Side chain by side chain: a minibinder for a bacterial PIN domain

The target is a bacterial PIN domain-containing protein. Its binding site combines hydrophobic helix surfaces, an acidic stretch and loops whose backbone is open to hydrogen bonding. The binder is a helical miniprotein of 69 residues.

Target sequence: MKLLLDTHILIWLIAGSEKLNKTARYAIEDENNSLYFSIASLWEITIKISLGKLELGMSLEQIMTNFILPSGLRILPIHISHLSVLEDLPFHHRDPFDRMLVSQAISESLTLISEDEVFGEYAVKTLW

Starting binder: QFSIRAALRFQREQPERYRRLKAKARRLLRKYEGNPEMAAYAAFFAYQEGIEAEELTEEHAERFHRLLQ

Folding the sequences together gives this model.
Amino acid sequence: MKLLLDTHILIWLIAGSEKLNKTARYAIEDENNSLYFSIASLWEITIKISLGKLELGMSLEQIMTNFILPSGLRILPIHISHLSVLEDLPFHHRDPFDRMLVSQAISESLTLISEDEVFGEYAVKTLW
Amino acid sequence: QFSIRAALRFQREQPERYRRLKAKARRLLRKYEGNPEMAAYAAFFAYQEGIEAEELTEEHAERFHRLLQ
């Protein structure tokens, strides 16, 4: 499967959090799955760090060098095709970062890993 | 070098060892860095070196912290 991590899942993996459930852990651990996260999630993380709302103990460069690259996580950029999906996306919630993740997951046929039940209201595959 | 899959496998196969290592590393890192979020990395590197929670020291935590610099 091609898995897209939402921002909270990415933060929890970086932090080694026990909040990931068994389903998500097994899916991420499985070497047959390809792991993606959106550049929009890095943008959201950067905002939270800048506001003092998130402390990871690493700079963004250290996260990239010490976690992202060694773990084989793939960065998903934002393409025009993702924006086309976003343009027509229903408003089940207002978080612009979450709406981008849904749009990218639909456009790229990715399964979204997230605990947030609101994602189940979209035409996107979810796993939790 | 760190790997998310190796770290998740360690957590799944040896959950009690992971919890003890992480808890000890968190306490040591609070004293040193004030940030427990690095505890997962320190626990993983301690595991790779065969270090049990009872054996983990400030010198180990400092060394593992430097590996992430």

At the start, the binder's first helix lies against target residues Leu13, Ile28, Glu29 and Phe67. Its second helix reaches the target loop at Gly16, its third sits by target Ala15 and Leu56 to Met58, and its fourth meets target Asn66.

Nothing here is measured: the structures are predicted, and every effect on binding is a computational judgment of the modelled interface. Each round makes one substitution in the incumbent, the best design so far.

Round 1 tries Arg5→Leu, which is predicted to be detrimental to binding. From the binder's first helix, arginine hydrogen bonds to the backbone of target Ile28, Glu29, Asp30 and Asn33 and rests against Glu29, Glu31 and Leu35. With leucine, the binder cannot be placed reliably, so its contacts are unknown. The likely problem is that leucine has neither the reach nor the hydrogen bond donors to serve this stretch.

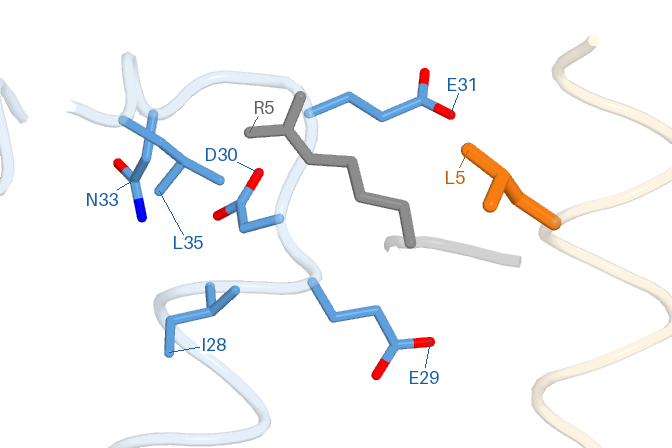
Arg5→Leu laid onto the earlier design's pose, with the old side chain in gray, the new one in orange and target residues, including Ile28, Glu29, Asp30 and Asn33, in blue. These views use one predicted model apiece and draw its polar contacts as dashes; the description keeps to bonds found in a majority of the models.

In round 2, the binder carrying Glu37→Ala computationally binds better than the incumbent. Glutamate, in the third helix, lies against target Ala15 and Leu56, whereas alanine only grazes Ile14, Ala15, Leu56 and Met58. A small nonpolar group probably suits this greasy patch better than a charged one, even though binder Ile4 and Tyr41 give up some contact. The substitution is kept.

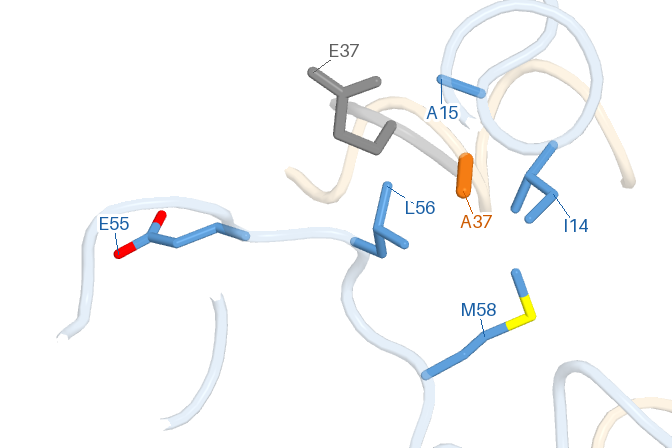
Glu37→Ala beside target Ile14, Ala15, Leu56 and Met58.

Round 3 adds Asn35→Gly, which should make predicted binding much tighter. Asparagine, in the loop before the third helix, hydrogen bonds to the backbone of target Leu56 and Gly57, and glycine hardly reaches either. Elsewhere, though, binder Tyr18 settles against target Gly16, while binder Lys22 and Pro36 engage target Ala15. Glycine's small size and backbone freedom may let the surrounding surface seat better. This design becomes the incumbent.

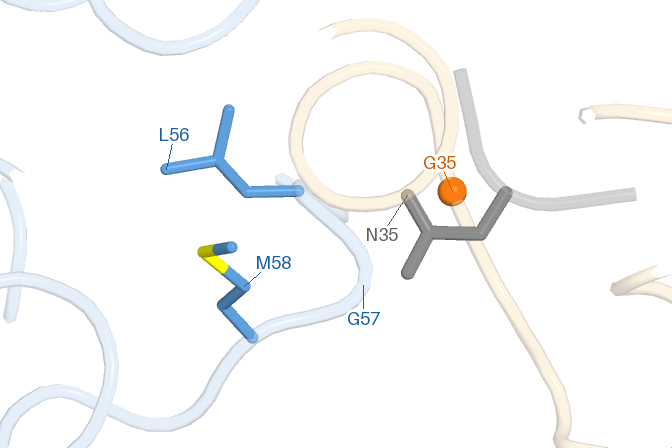
Asn35→Gly next to target Leu56, Gly57 and Met58.

The binder bearing Tyr18→Phe, in round 4, is predicted to underperform the incumbent by a wide margin. Tyrosine in the second helix rests on target Gly16 and hydrogen bonds to its backbone. Phenylalanine, lacking only the hydroxyl, makes just a glancing contact, and binder Arg19 stops packing against target Glu18. The hydroxyl appears to help tether this helix to the target loop.

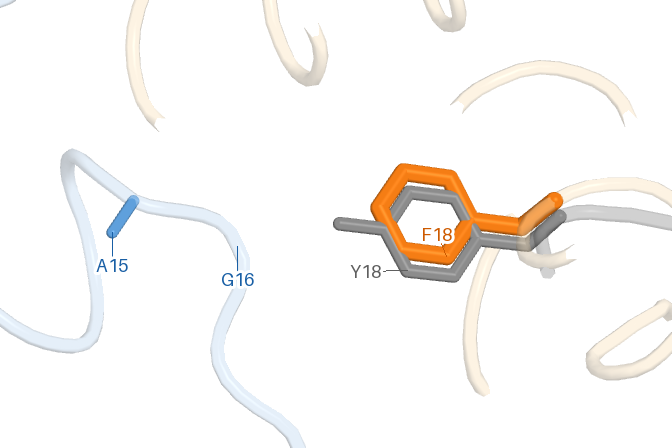
Tyr18→Phe with target Ala15 and Gly16.

My read on the prediction for Ala40→Gly in round 5 is probably a large loss in affinity. This third-helix alanine only brushes target Ile14, Ala15 and Gly16, and glycine brushes Ala15 alone. Binder Tyr41 gains contact with target Ile14, but binder Arg19 loses its salt bridge to target Glu18. Glycine tends to destabilize helices, so the methyl group may matter mostly for holding the binder in shape.

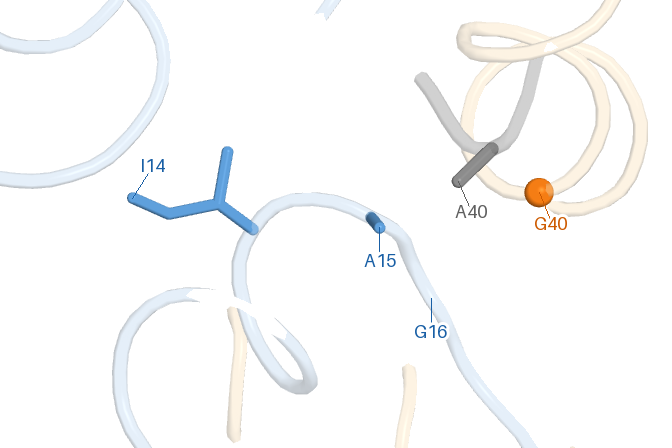
Ala40→Gly near target Ile14, Ala15 and Gly16.

With Ile4→Met in round 6, the modelled complex holds about as well as before. Isoleucine in the first helix nestles against target Phe67, Ser71 and Leu73, with a backbone hydrogen bond to Ser71. Methionine trades that bond and Leu73 for target Leu13 and Ile28. The patch seems to accept either hydrophobic shape, and isoleucine stays.

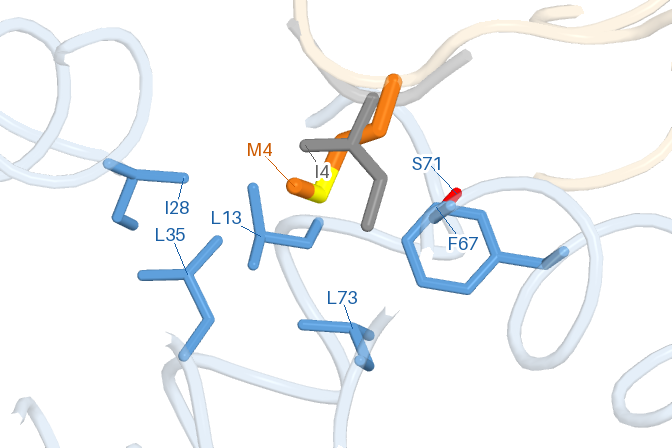
Ile4→Met among target Leu13, Ile28, Phe67, Ser71 and Leu73.

Round 7 brings Lys24→Ala, computed to be detrimental to binding. Neither residue makes lasting contact with the target from this spot in the second helix, so the contacts do not explain the result.

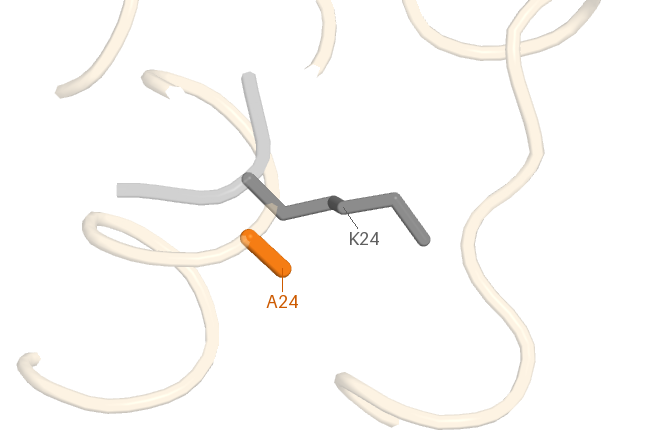
Lys24→Ala, with no target residue close enough to draw.

In round 8, the binder with Gln11→Asp binds far less favorably than the incumbent in the computation. Glutamine in the first helix hydrogen bonds to target Arg25, and aspartate turns that into a salt bridge, which sounds attractive. However, binder Tyr18 loses its hydrogen bond to target Gly16, and binder Arg19 its salt bridge to target Glu18. The new charge pair may cost more in neighboring interactions than it earns.

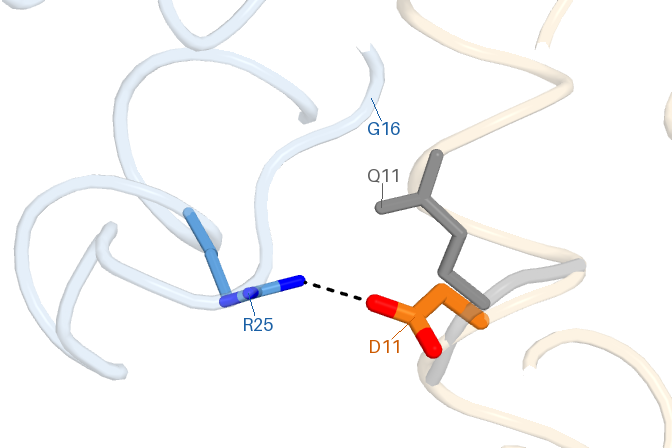
Gln11→Asp with target Gly16 and Arg25.

Putting Ala37→Leu into the binder in round 9 is expected to make binding much weaker. In the current incumbent, alanine fits against target Ile14, Leu56 and Met58, and its backbone hydrogen bonds to that of Leu56. Leucine reaches target Ile63 but loses Leu56, and binder Pro36 comes away from target Ala15 and Leu56. Taken with the earlier glutamate, this suggests that a larger side chain keeps the two backbones apart.

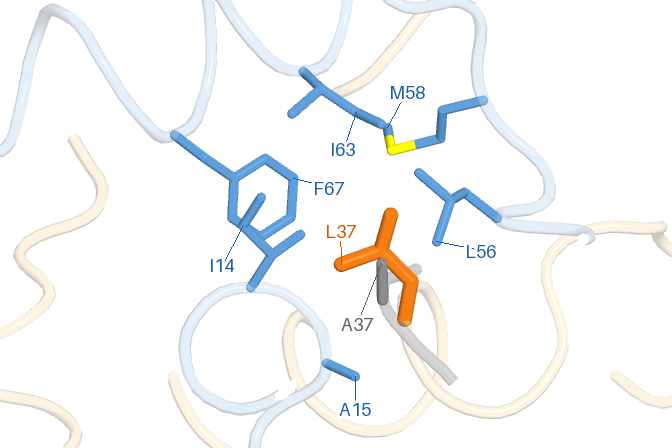
Ala37→Leu among target Ile14, Leu56, Met58 and Ile63.

Round 10's design, bearing Arg9→Met, is predicted to perform like the incumbent. Both side chains merely skim target Glu29 from the first helix, so the positive charge seems to contribute little. Binder Tyr41 picks up a hydrogen bond to the backbone of target Asn66 without evident benefit, and arginine remains.

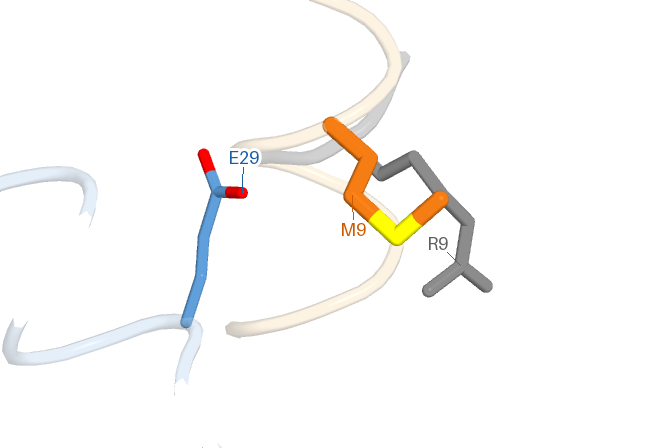
Arg9→Met near target Glu29.

For Gln11→Glu in round 11, I read the prediction as a probable steep drop in affinity. The hydrogen bond to target Arg25 again becomes a salt bridge, and binder Arg19 again loses its pairing with target Glu18. Glutamate is nearly the same size as glutamine, so the trouble shared with aspartate is more plausibly negative charge than length.

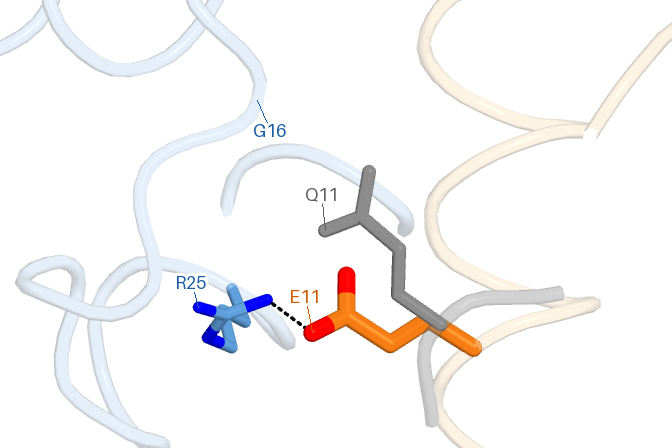
Gln11→Glu with target Gly16 and Arg25.

Owing to Pro36→Leu in round 12, the modelled complex weakens sharply. Proline, at the start of the third helix, touches target Ala15 and Leu56. Leucine keeps only Ala15, and binder Ala37 and Leu68 both lose target Met58. Proline's rigid ring may set the start of the helix in a geometry that other contacts depend on.

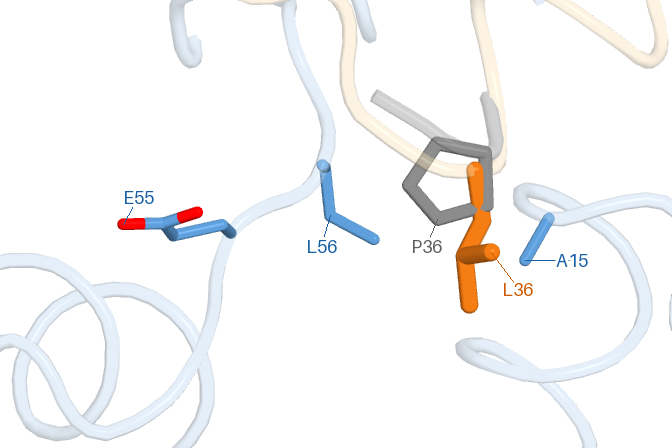
Pro36→Leu beside target Ala15, Glu55 and Leu56.

Round 13 tests Arg5→Glu, predicted to be highly detrimental to binding. Where arginine bonds to the target backbone between Ile28 and Asn33, the glutamate variant yields no trustworthy placement. A carboxylate cannot donate those hydrogen bonds, and it is probably repelled by target Glu29, Asp30 and Glu31.

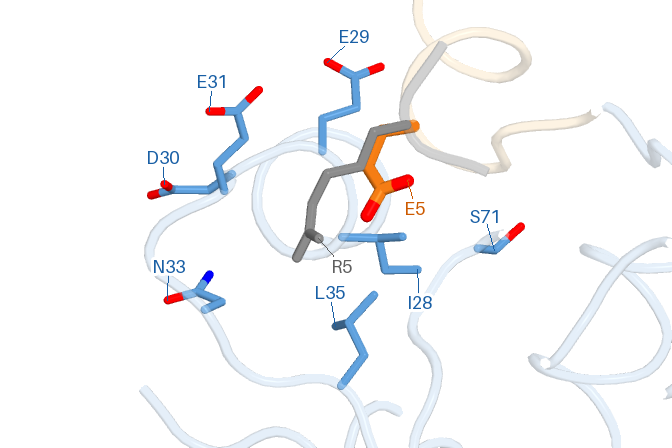
Arg5→Glu with target Ile28, Glu29, Asp30, Glu31 and Asn33.

In round 14, the binder carrying Leu8→Ile is computed to bind comparably to the incumbent. Leucine in the first helix leans on target Leu13, Ile28 and Glu29, while isoleucine leans on Leu13 and Arg25. Hydrophobic cover for target Leu13 may matter more than where the side chain branches. Leucine is retained.

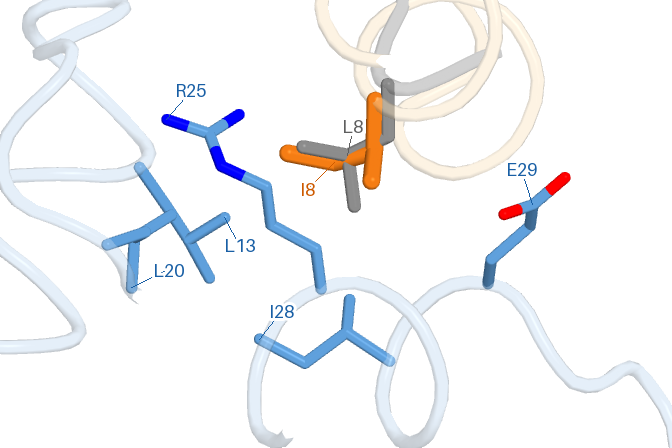
Leu8→Ile among target Leu13, Arg25, Ile28 and Glu29.

Adding Tyr41→Gln in round 15 is expected to make binding much tighter. In the incumbent, this third-helix tyrosine lies against target Met58 and Asn66. Glutamine leaves Met58, stays against Asn66 and hydrogen bonds to its backbone, while binder Ile4 shifts from target Leu73 to Leu13. Tyrosine makes a similar bond in round 10 with no gain, so the slimmer side chain's fit probably matters too. The substitution joins the incumbent.

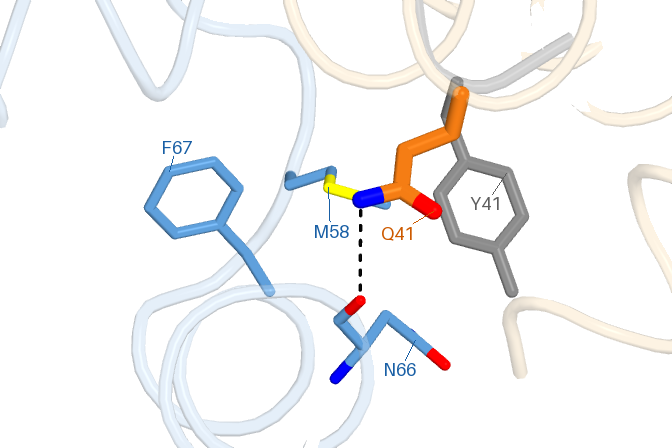
Tyr41→Gln beside target Met58, Asn66 and Phe67.

The binder bearing Arg5→Tyr, in round 16, falls far short of the incumbent in the prediction. Tyrosine still rests against target Glu29 and Glu31, but all of arginine's hydrogen bonds to the target backbone disappear, and binder Leu68 loses target Met58. As with leucine and glutamate, the likely missing piece is arginine's positively charged, donor-rich tip.

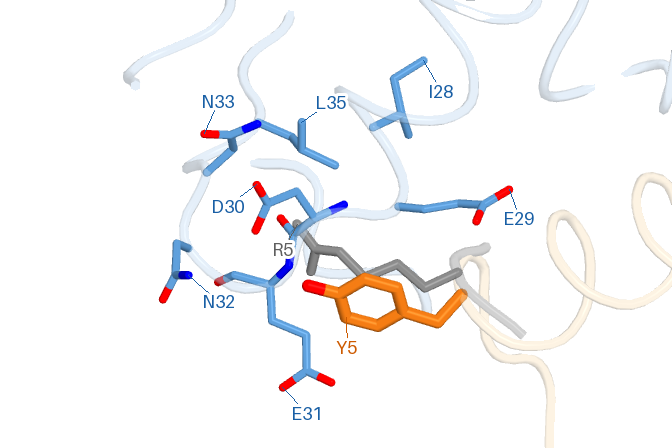
Arg5→Tyr with target Ile28, Glu29, Asp30, Glu31 and Asn33.

My reading of Arg9→Asp in round 17 is a likely loss in predicted affinity. Arginine has only marginal contact with target Glu29, but aspartate puts a negative charge close to it. Binder Gln1, Gln41 and Leu68 also lose some packing. Since uncharged methionine is tolerated here, repulsion is a better explanation than the absence of arginine.

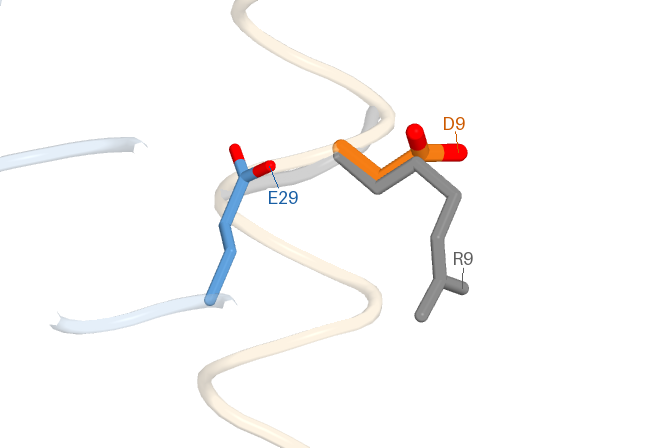
Arg9→Asp near target Glu29.

With Met38→Pro in round 18, the complex is predicted to stay about as strong as before. Methionine scarcely meets the target loop from Leu56 to Met58. Proline sits against target Gly57 and Met58, and binder Gln41 also reaches the latter. Proline is often tolerated in a helix's first turn, which may apply here in the third helix, but the added contact brings no clear advantage and the incumbent stands.

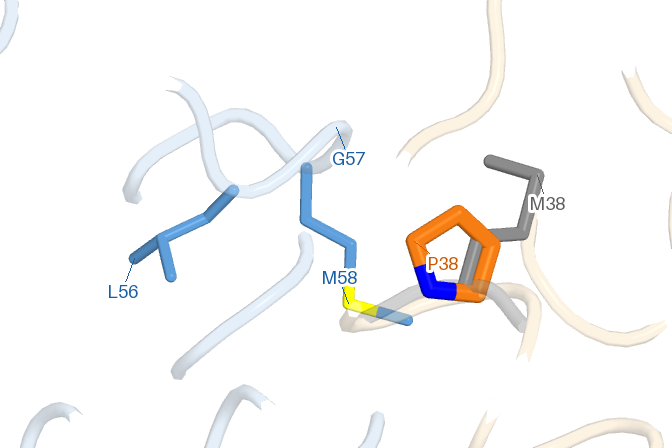
Met38→Pro beside target Leu56, Gly57 and Met58.

The best design of the series carries Asn35→Gly, Glu37→Ala and Tyr41→Gln. It ranks far above the start in predicted binding, and its interface is modelled with confidence.

Final binder: QFSIRAALRFQREQPERYRRLKAKARRLLRKYEGGPAMAAQAAFFAYQEGIEAEELTEEHAERFHRLLQ

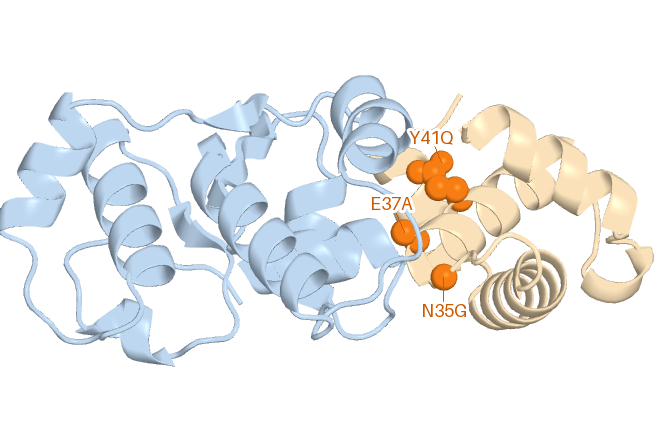
The whole final complex, with the target in pale blue, the binder in pale orange and the side chains that differ from the start as orange spheres.

What the predictions favor against this target is, first, side chains that hydrogen bond to its exposed backbone. Binder Arg5 serves the acidic stretch around target Glu29, and none of the replacements tried matches it. Binder Tyr18 appears to need its hydroxyl for target Gly16, and glutamine at binder position 41 suits target Asn66. The contact between binder Arg19 and target Glu18 also looks worth protecting, since it erodes in several poorly ranked variants, though no round tests it directly.

The predictions also favor a close fit where the third helix meets the target loop at Leu56. On the binder, that means glycine at 35, proline at 36 and a small alanine at 37, with alanine rather than glycine at 40. Binder positions 4 and 8 cover the hydrophobic surface around target Leu13 and Phe67 and accept the similar nonpolar side chains tried, while position 38 takes methionine or proline.

They disfavor negative charge at binder positions 5, 9 and 11, bulk at 37, and trimming binder Lys24 to alanine. A new salt bridge or extra packing is no guarantee of tighter predicted binding, so each substitution is best judged by what happens across the whole interface.